Tuning a minibinder against an AraC/XylS-type helix-turn-helix domain

A protein surface that mixes oily and charged side chains sets a binder conflicting demands. Nonpolar groups gain from being covered, whereas charged and polar groups need a partner for any water they lose. The site studied here, on an HTH AraC/XylS-type domain-containing protein from Enterocloster clostridioformis, posed this problem across both helices and loops. All structures and binding effects described here were computed with a model, and none was measured.

The target sequence was: MDELSSRFAIQLETMHNMSRLNAIQGEMVYKYSLLVQNRSTRSYSPLIQKAVDFICLNLKDDLSLSTLSDQLSVHKSYLSTLFKRETGTTLTDFVTERRISHAIYLLNTTSEPVQEIASACGIPDLSYFTKIFRRKKGMTPTQYREMIKQPF

The starting minibinder, 66 residues long, was: MSEEKRRVLRAALRLFAATSPEERRIASEELARLPGPAARRFRRRFRPGEFDGRRFRRAFLRLVRE

Each trial made a mutation in the reference, meaning the best design so far, and was compared with it. The starting design was the first reference.

Trial 1 was G53S, in helix 4 of the binder, where the glycine had only grazed the target's K137, G138 and M139. The mutation was predicted to impair binding severely, and it was discarded. The variant had no reliable pose from which to read contacts. Glycine lets a neighboring backbone come very close, so even the small side chain of serine may have been too much for this gap.

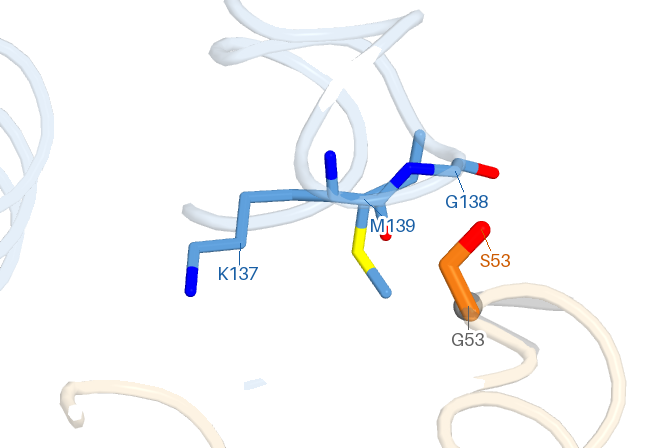
G53S laid onto the reference pose near target K137, G138 and M139, with the old side chain gray, the new one orange and the target's residues blue. Here and below, any dashes link polar atoms that lie close in one sampled model; the text counts only contacts that most of the models share.

Trial 2, M1W, changed the binder's first residue, a loop methionine that rested against target F152. Predicted binding was weaker, and methionine stayed. The model could not place the variant with confidence. One possibility is that the large, rigid indole ring did not fit where a slimmer aliphatic chain had.

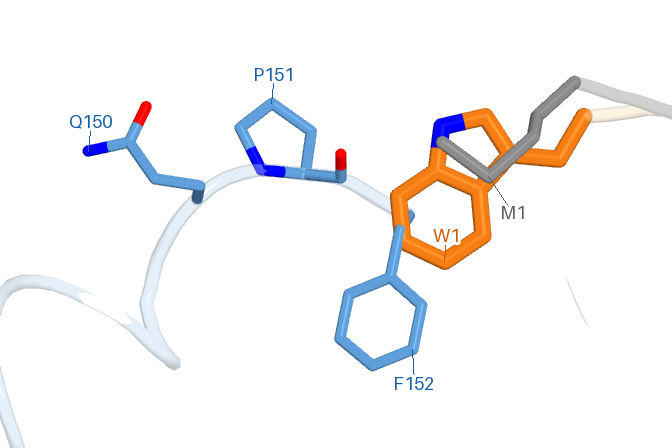
M1W laid onto the reference pose, with target Q150, P151 and F152.

In trial 3, R14N replaced an arginine in the binder's helix 1 that had no consistent contact with the target. Predicted binding was essentially unchanged, so the reference stood. The pose shifted, but asparagine found no lasting partner either, suggesting that this position contributed little.

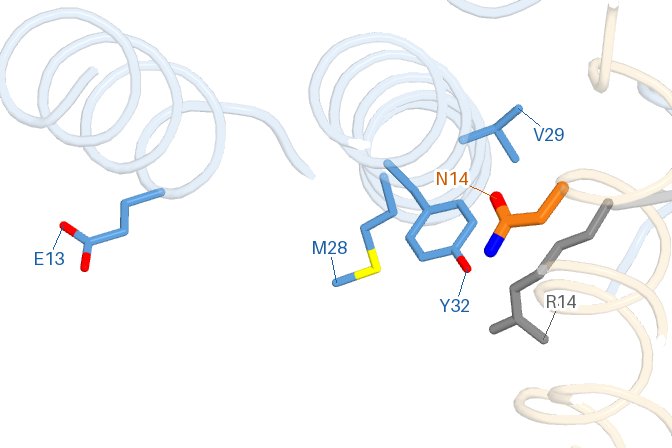
R14N shown with target E13, M28, V29 and Y32.

Trial 4 introduced F16M, also in helix 1. The phenylalanine had nestled among target I104, K137, M139 and Y144, while its backbone formed a hydrogen bond to K137. The modelled interface deteriorated sharply, and the mutation was dropped. No dependable pose emerged. Methionine is also hydrophobic, but its thin, flexible chain probably could not fill the space as a flat, rigid ring did.

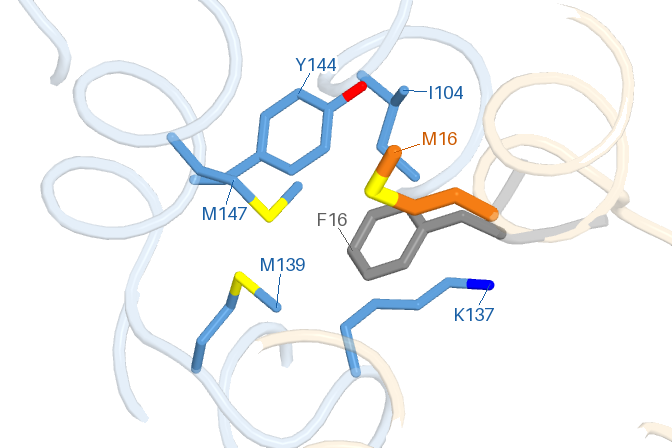
F16M laid onto the reference pose among target I104, K137, M139, Y144 and M147.

Trial 5 tested F60I in helix 4, where the binder's F56, R57, F60 and L61 all lay against target M147. This change was predicted to diminish binding greatly and was not kept. The variant's placement was again uncertain. Aromatic rings pair well with methionine's polarizable sulfur, and the shorter, beta-branched isoleucine may have lost that contact or disturbed the binder's own packing.

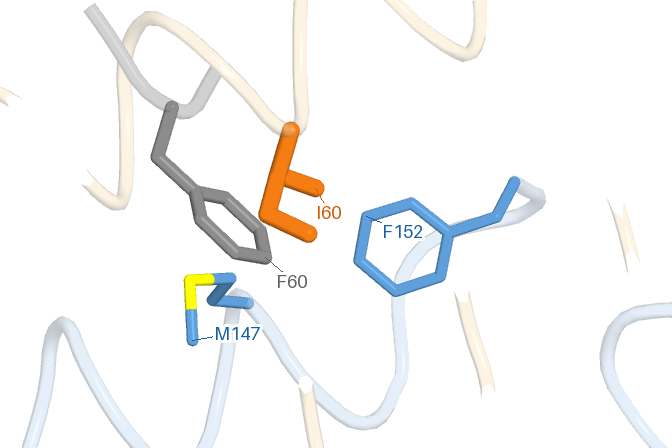
F60I shown with target M147 and F152.

Trial 6, R10M, removed a charge from helix 1 at a position with no persistent target contact. Predicted binding became weaker, and the arginine was retained. The variant lacked a trustworthy pose, and the contacts did not explain the loss.

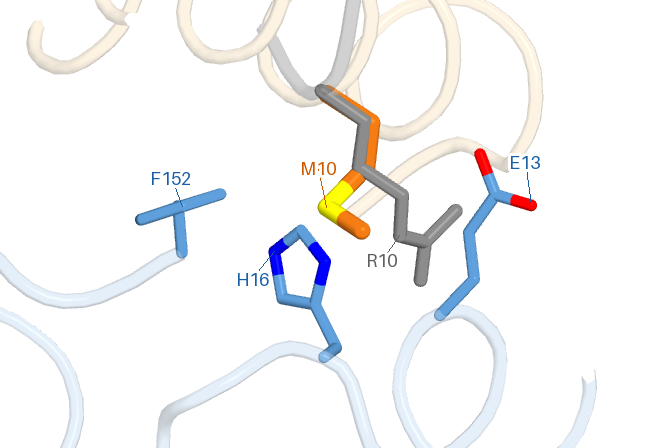
R10M laid onto the reference pose, with target E13, H16 and F152.

Trial 7 made the same kind of substitution in helix 4, R54M, at an arginine that merely brushed target G138. The modelled interface held about level, leaving the reference in place. Methionine touched G138 just as lightly, so the positive charge apparently mattered little here.

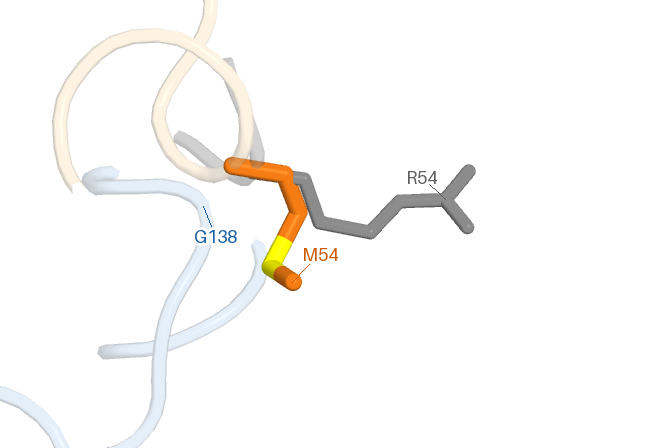
R54M beside target G138.

Trial 8 was S20L, in the loop after the binder's helix 1, where serine had made no regular contact with the target. The mutation was predicted to improve binding, and the variant became the reference. The pose shifted, and leucine came just within reach of target F94 and R98. A nonpolar side chain can lie against both an aromatic ring and the carbon stem of arginine, but these contacts were faint, and the repositioning may have mattered as much.

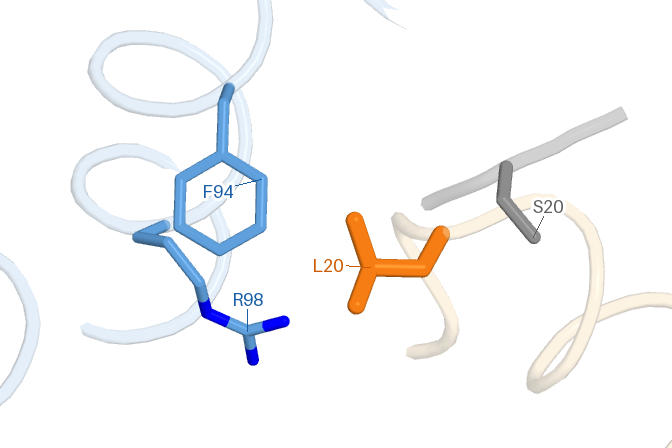
S20L with target F94 and R98.

Trial 9 repeated R14N on the new reference, in which the arginine still had no stable partner on the target. There was no appreciable effect on predicted binding, and arginine stayed. As before, the pose moved and asparagine remained unengaged, supporting the view that this position lay outside the working interface.

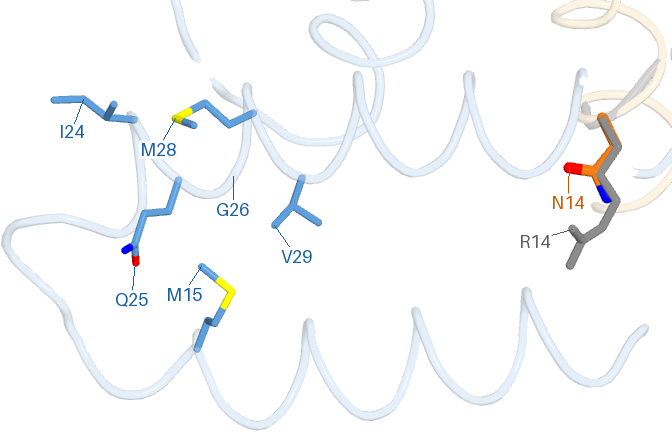
R14N shown with target M15, I24, Q25, G26, M28 and V29.

In trial 10, V64K altered a valine near the end of helix 4 that leaned on target Q150. The modelled interface improved, and K64 was carried forward alongside L20. Lysine formed hydrogen bonds to the backbone of target M147 and Q150, the pose shifted, and the binder's E22 came to rest on target T41. Backbone carbonyls at the end of a helix often lack hydrogen-bond partners. The long lysine probably supplied a donor in just such a place, which valine's side chain could not do.

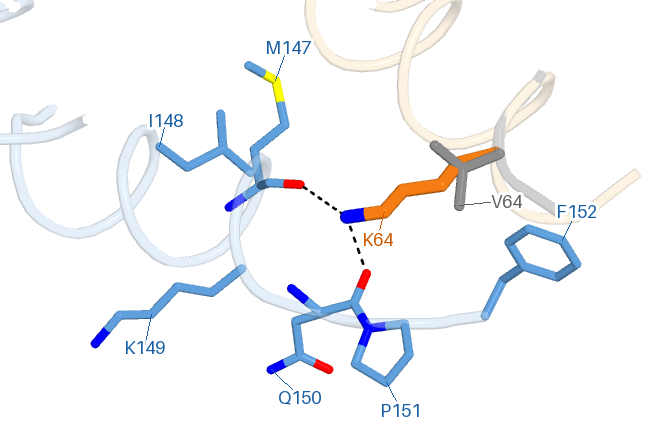
V64K beside the target stretch from M147 to F152.

Trial 11, L20S, restored the original serine in place of a leucine that by then sat against target F94 and R98. Predicted binding stayed about the same, so the reference kept L20. Serine made no lasting contact, and the binder's E23 exchanged its salt bridge with target R98 for a hydrogen bond to target Q37. That exchange may have offset the loss, or leucine may have mattered less once K64 was present. A mutation's apparent value can depend on the design around it.

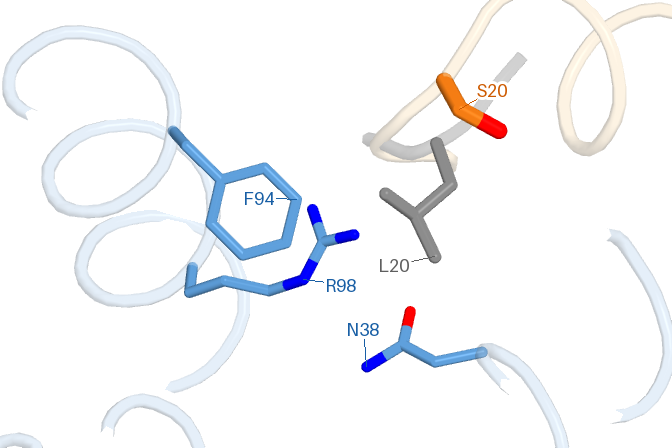
L20S with target N38, F94 and R98.

Trial 12 returned to the binder's N terminus with M1L. In this reference, the methionine no longer touched the target consistently. The change was predicted to be roughly neutral for binding and was not adopted. Leucine did settle against target F152, but a contact made by a mobile chain end may be worth little. Leucine was thus tolerated where the bulkier tryptophan had not been, although the references differed.

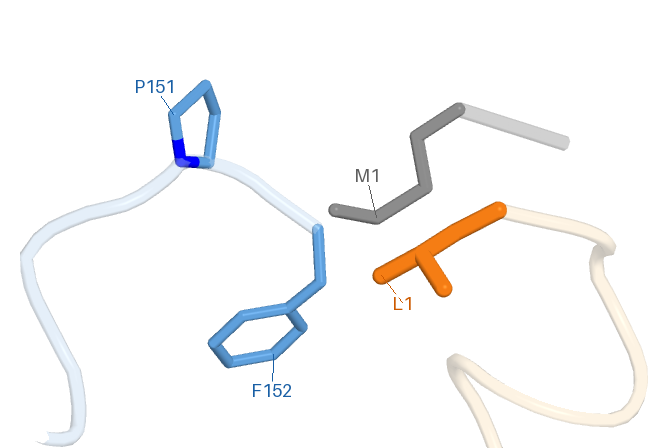
M1L near target P151 and F152.

Trial 13 placed E23Y in the binder's helix 2, replacing the glutamate that formed a salt bridge with target R98. This was predicted to impair binding, and E23 remained. Tyrosine lay against target Q37 and hydrogen-bonded to its backbone. The pose shifted, and the binder's R57 reached target Q143, while its L20 lost contact with target R98 and its E22 with target T41. The new contacts probably did not repay the loss of both the charge pair and the leucine packing at R98.

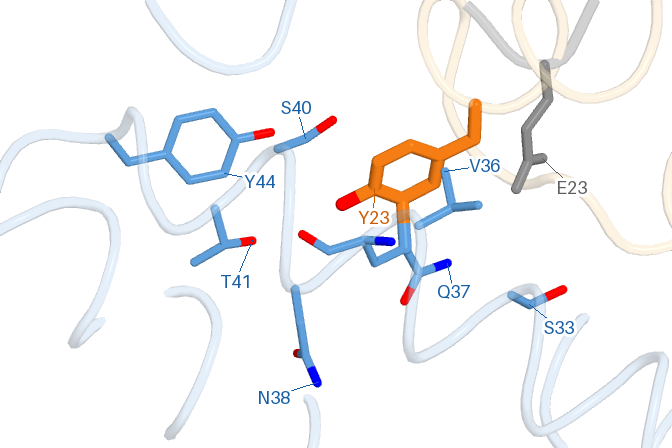
E23Y with target S33, V36, Q37, N38, S40, T41 and Y44.

Trial 14, E22D, shortened the neighboring glutamate in helix 2, which had been touching target T41. The modelled interface was no better or worse to any clear degree, and the reference was unchanged. Aspartate lay against target R42 and formed a salt bridge with it. The binder's A17 gained contact with target I104, while its L20 slipped off target R98, so gains and losses may have cancelled.

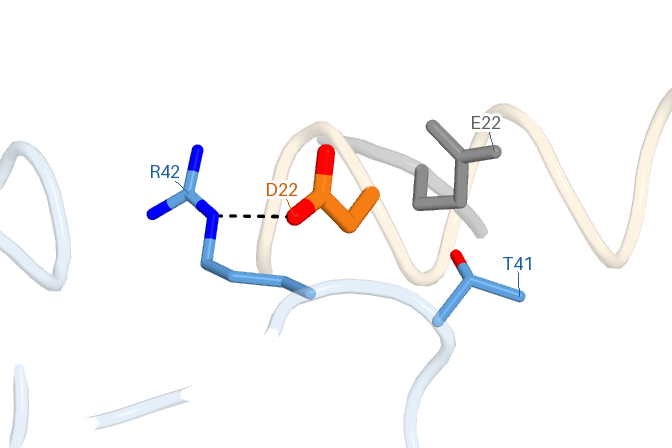
E22D beside target T41 and R42.

Trial 15 was T19G, in the loop after helix 1. The threonine had pressed against target E97 and S101 and hydrogen-bonded to target R98. Predicted binding was stronger, and G19 joined L20 and K64 in the reference. Glycine itself only skimmed target E97, R98, S101 and K137, but the pose shifted and its neighbors engaged. The binder's A17 made a backbone hydrogen bond to target S101 and met target I104, while L20 reached target E97. Removing the branched side chain probably let the loop settle more closely, which outweighed the loss of threonine's own contacts.

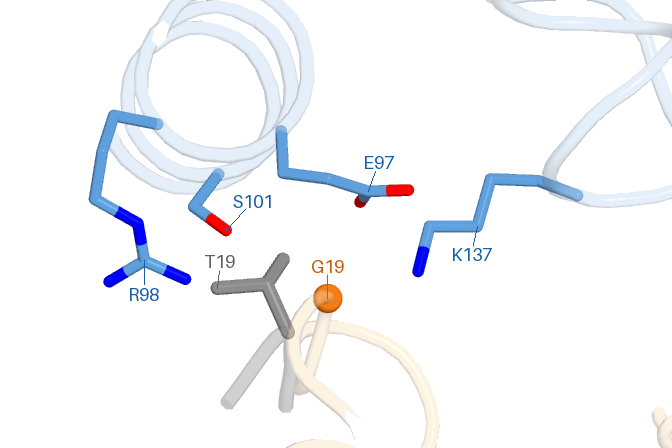
T19G with target E97, R98, S101 and K137.

Trial 16 applied E22D to this reference, where the glutamate had no sustained target contact. Predicted binding hardly moved, and glutamate was kept. Aspartate again rested on target R42 and formed a salt bridge with it. An exposed ion pair competes with water, which may explain why it brought no clear benefit in either setting.

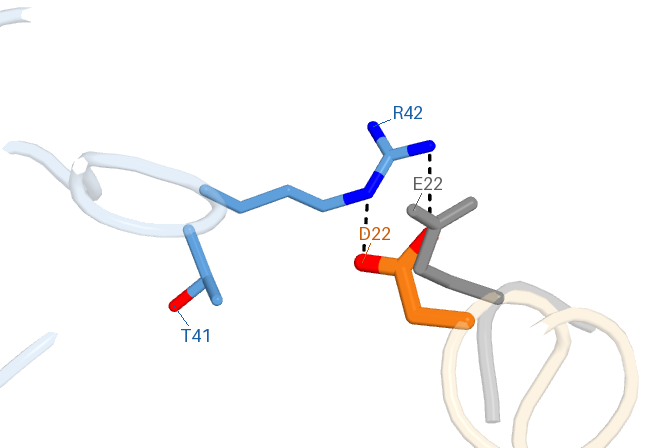
E22D with target T41 and R42.

The best design overall came from trial 15 and carried T19G, S20L and V64K. Its predicted binding was far stronger than that of the starting design, and its interface was modelled with confidence.

Its sequence was: MSEEKRRVLRAALRLFAAGLPEERRIASEELARLPGPAARRFRRRFRPGEFDGRRFRRAFLRLKRE

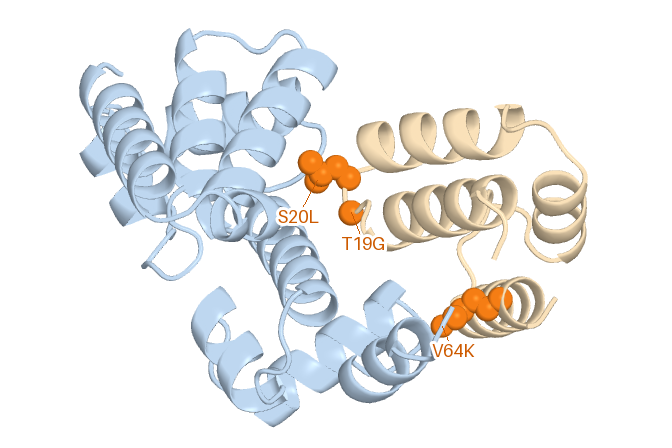
The whole final complex, with the target pale blue, the binder pale orange and the side chains that differ from the start as orange spheres.

For this target, the predictions favored an aromatic core. The binder's F16 sat among target I104, F133, K137, M139 and Y144, and its F60 joined F56, R57 and L61 around target M147. The binder's L9 and L13 added nonpolar contacts, L9 with target F152 and L13 with target Y144 and I148, though neither was varied. Close approach also appeared to matter, with glycine preferred at binder position 53, beside target G138, and at position 19, where it seemed to let the loop backbone meet the target.

Around that core, the predictions favored lysine at binder position 64, donating hydrogen bonds to the target backbone at M147 and Q150, and glutamate at position 23, facing target R98. Leucine at position 20 suited target F94 and R98, but its benefit depended on context. The predictions argued against trading the core rings for methionine or isoleucine, adding a side chain at position 53, placing bulky aromatics at positions 1 or 23, and replacing R10 with methionine. They gave little reward for an extra contact at the binder's N terminus or a peripheral salt bridge to target R42.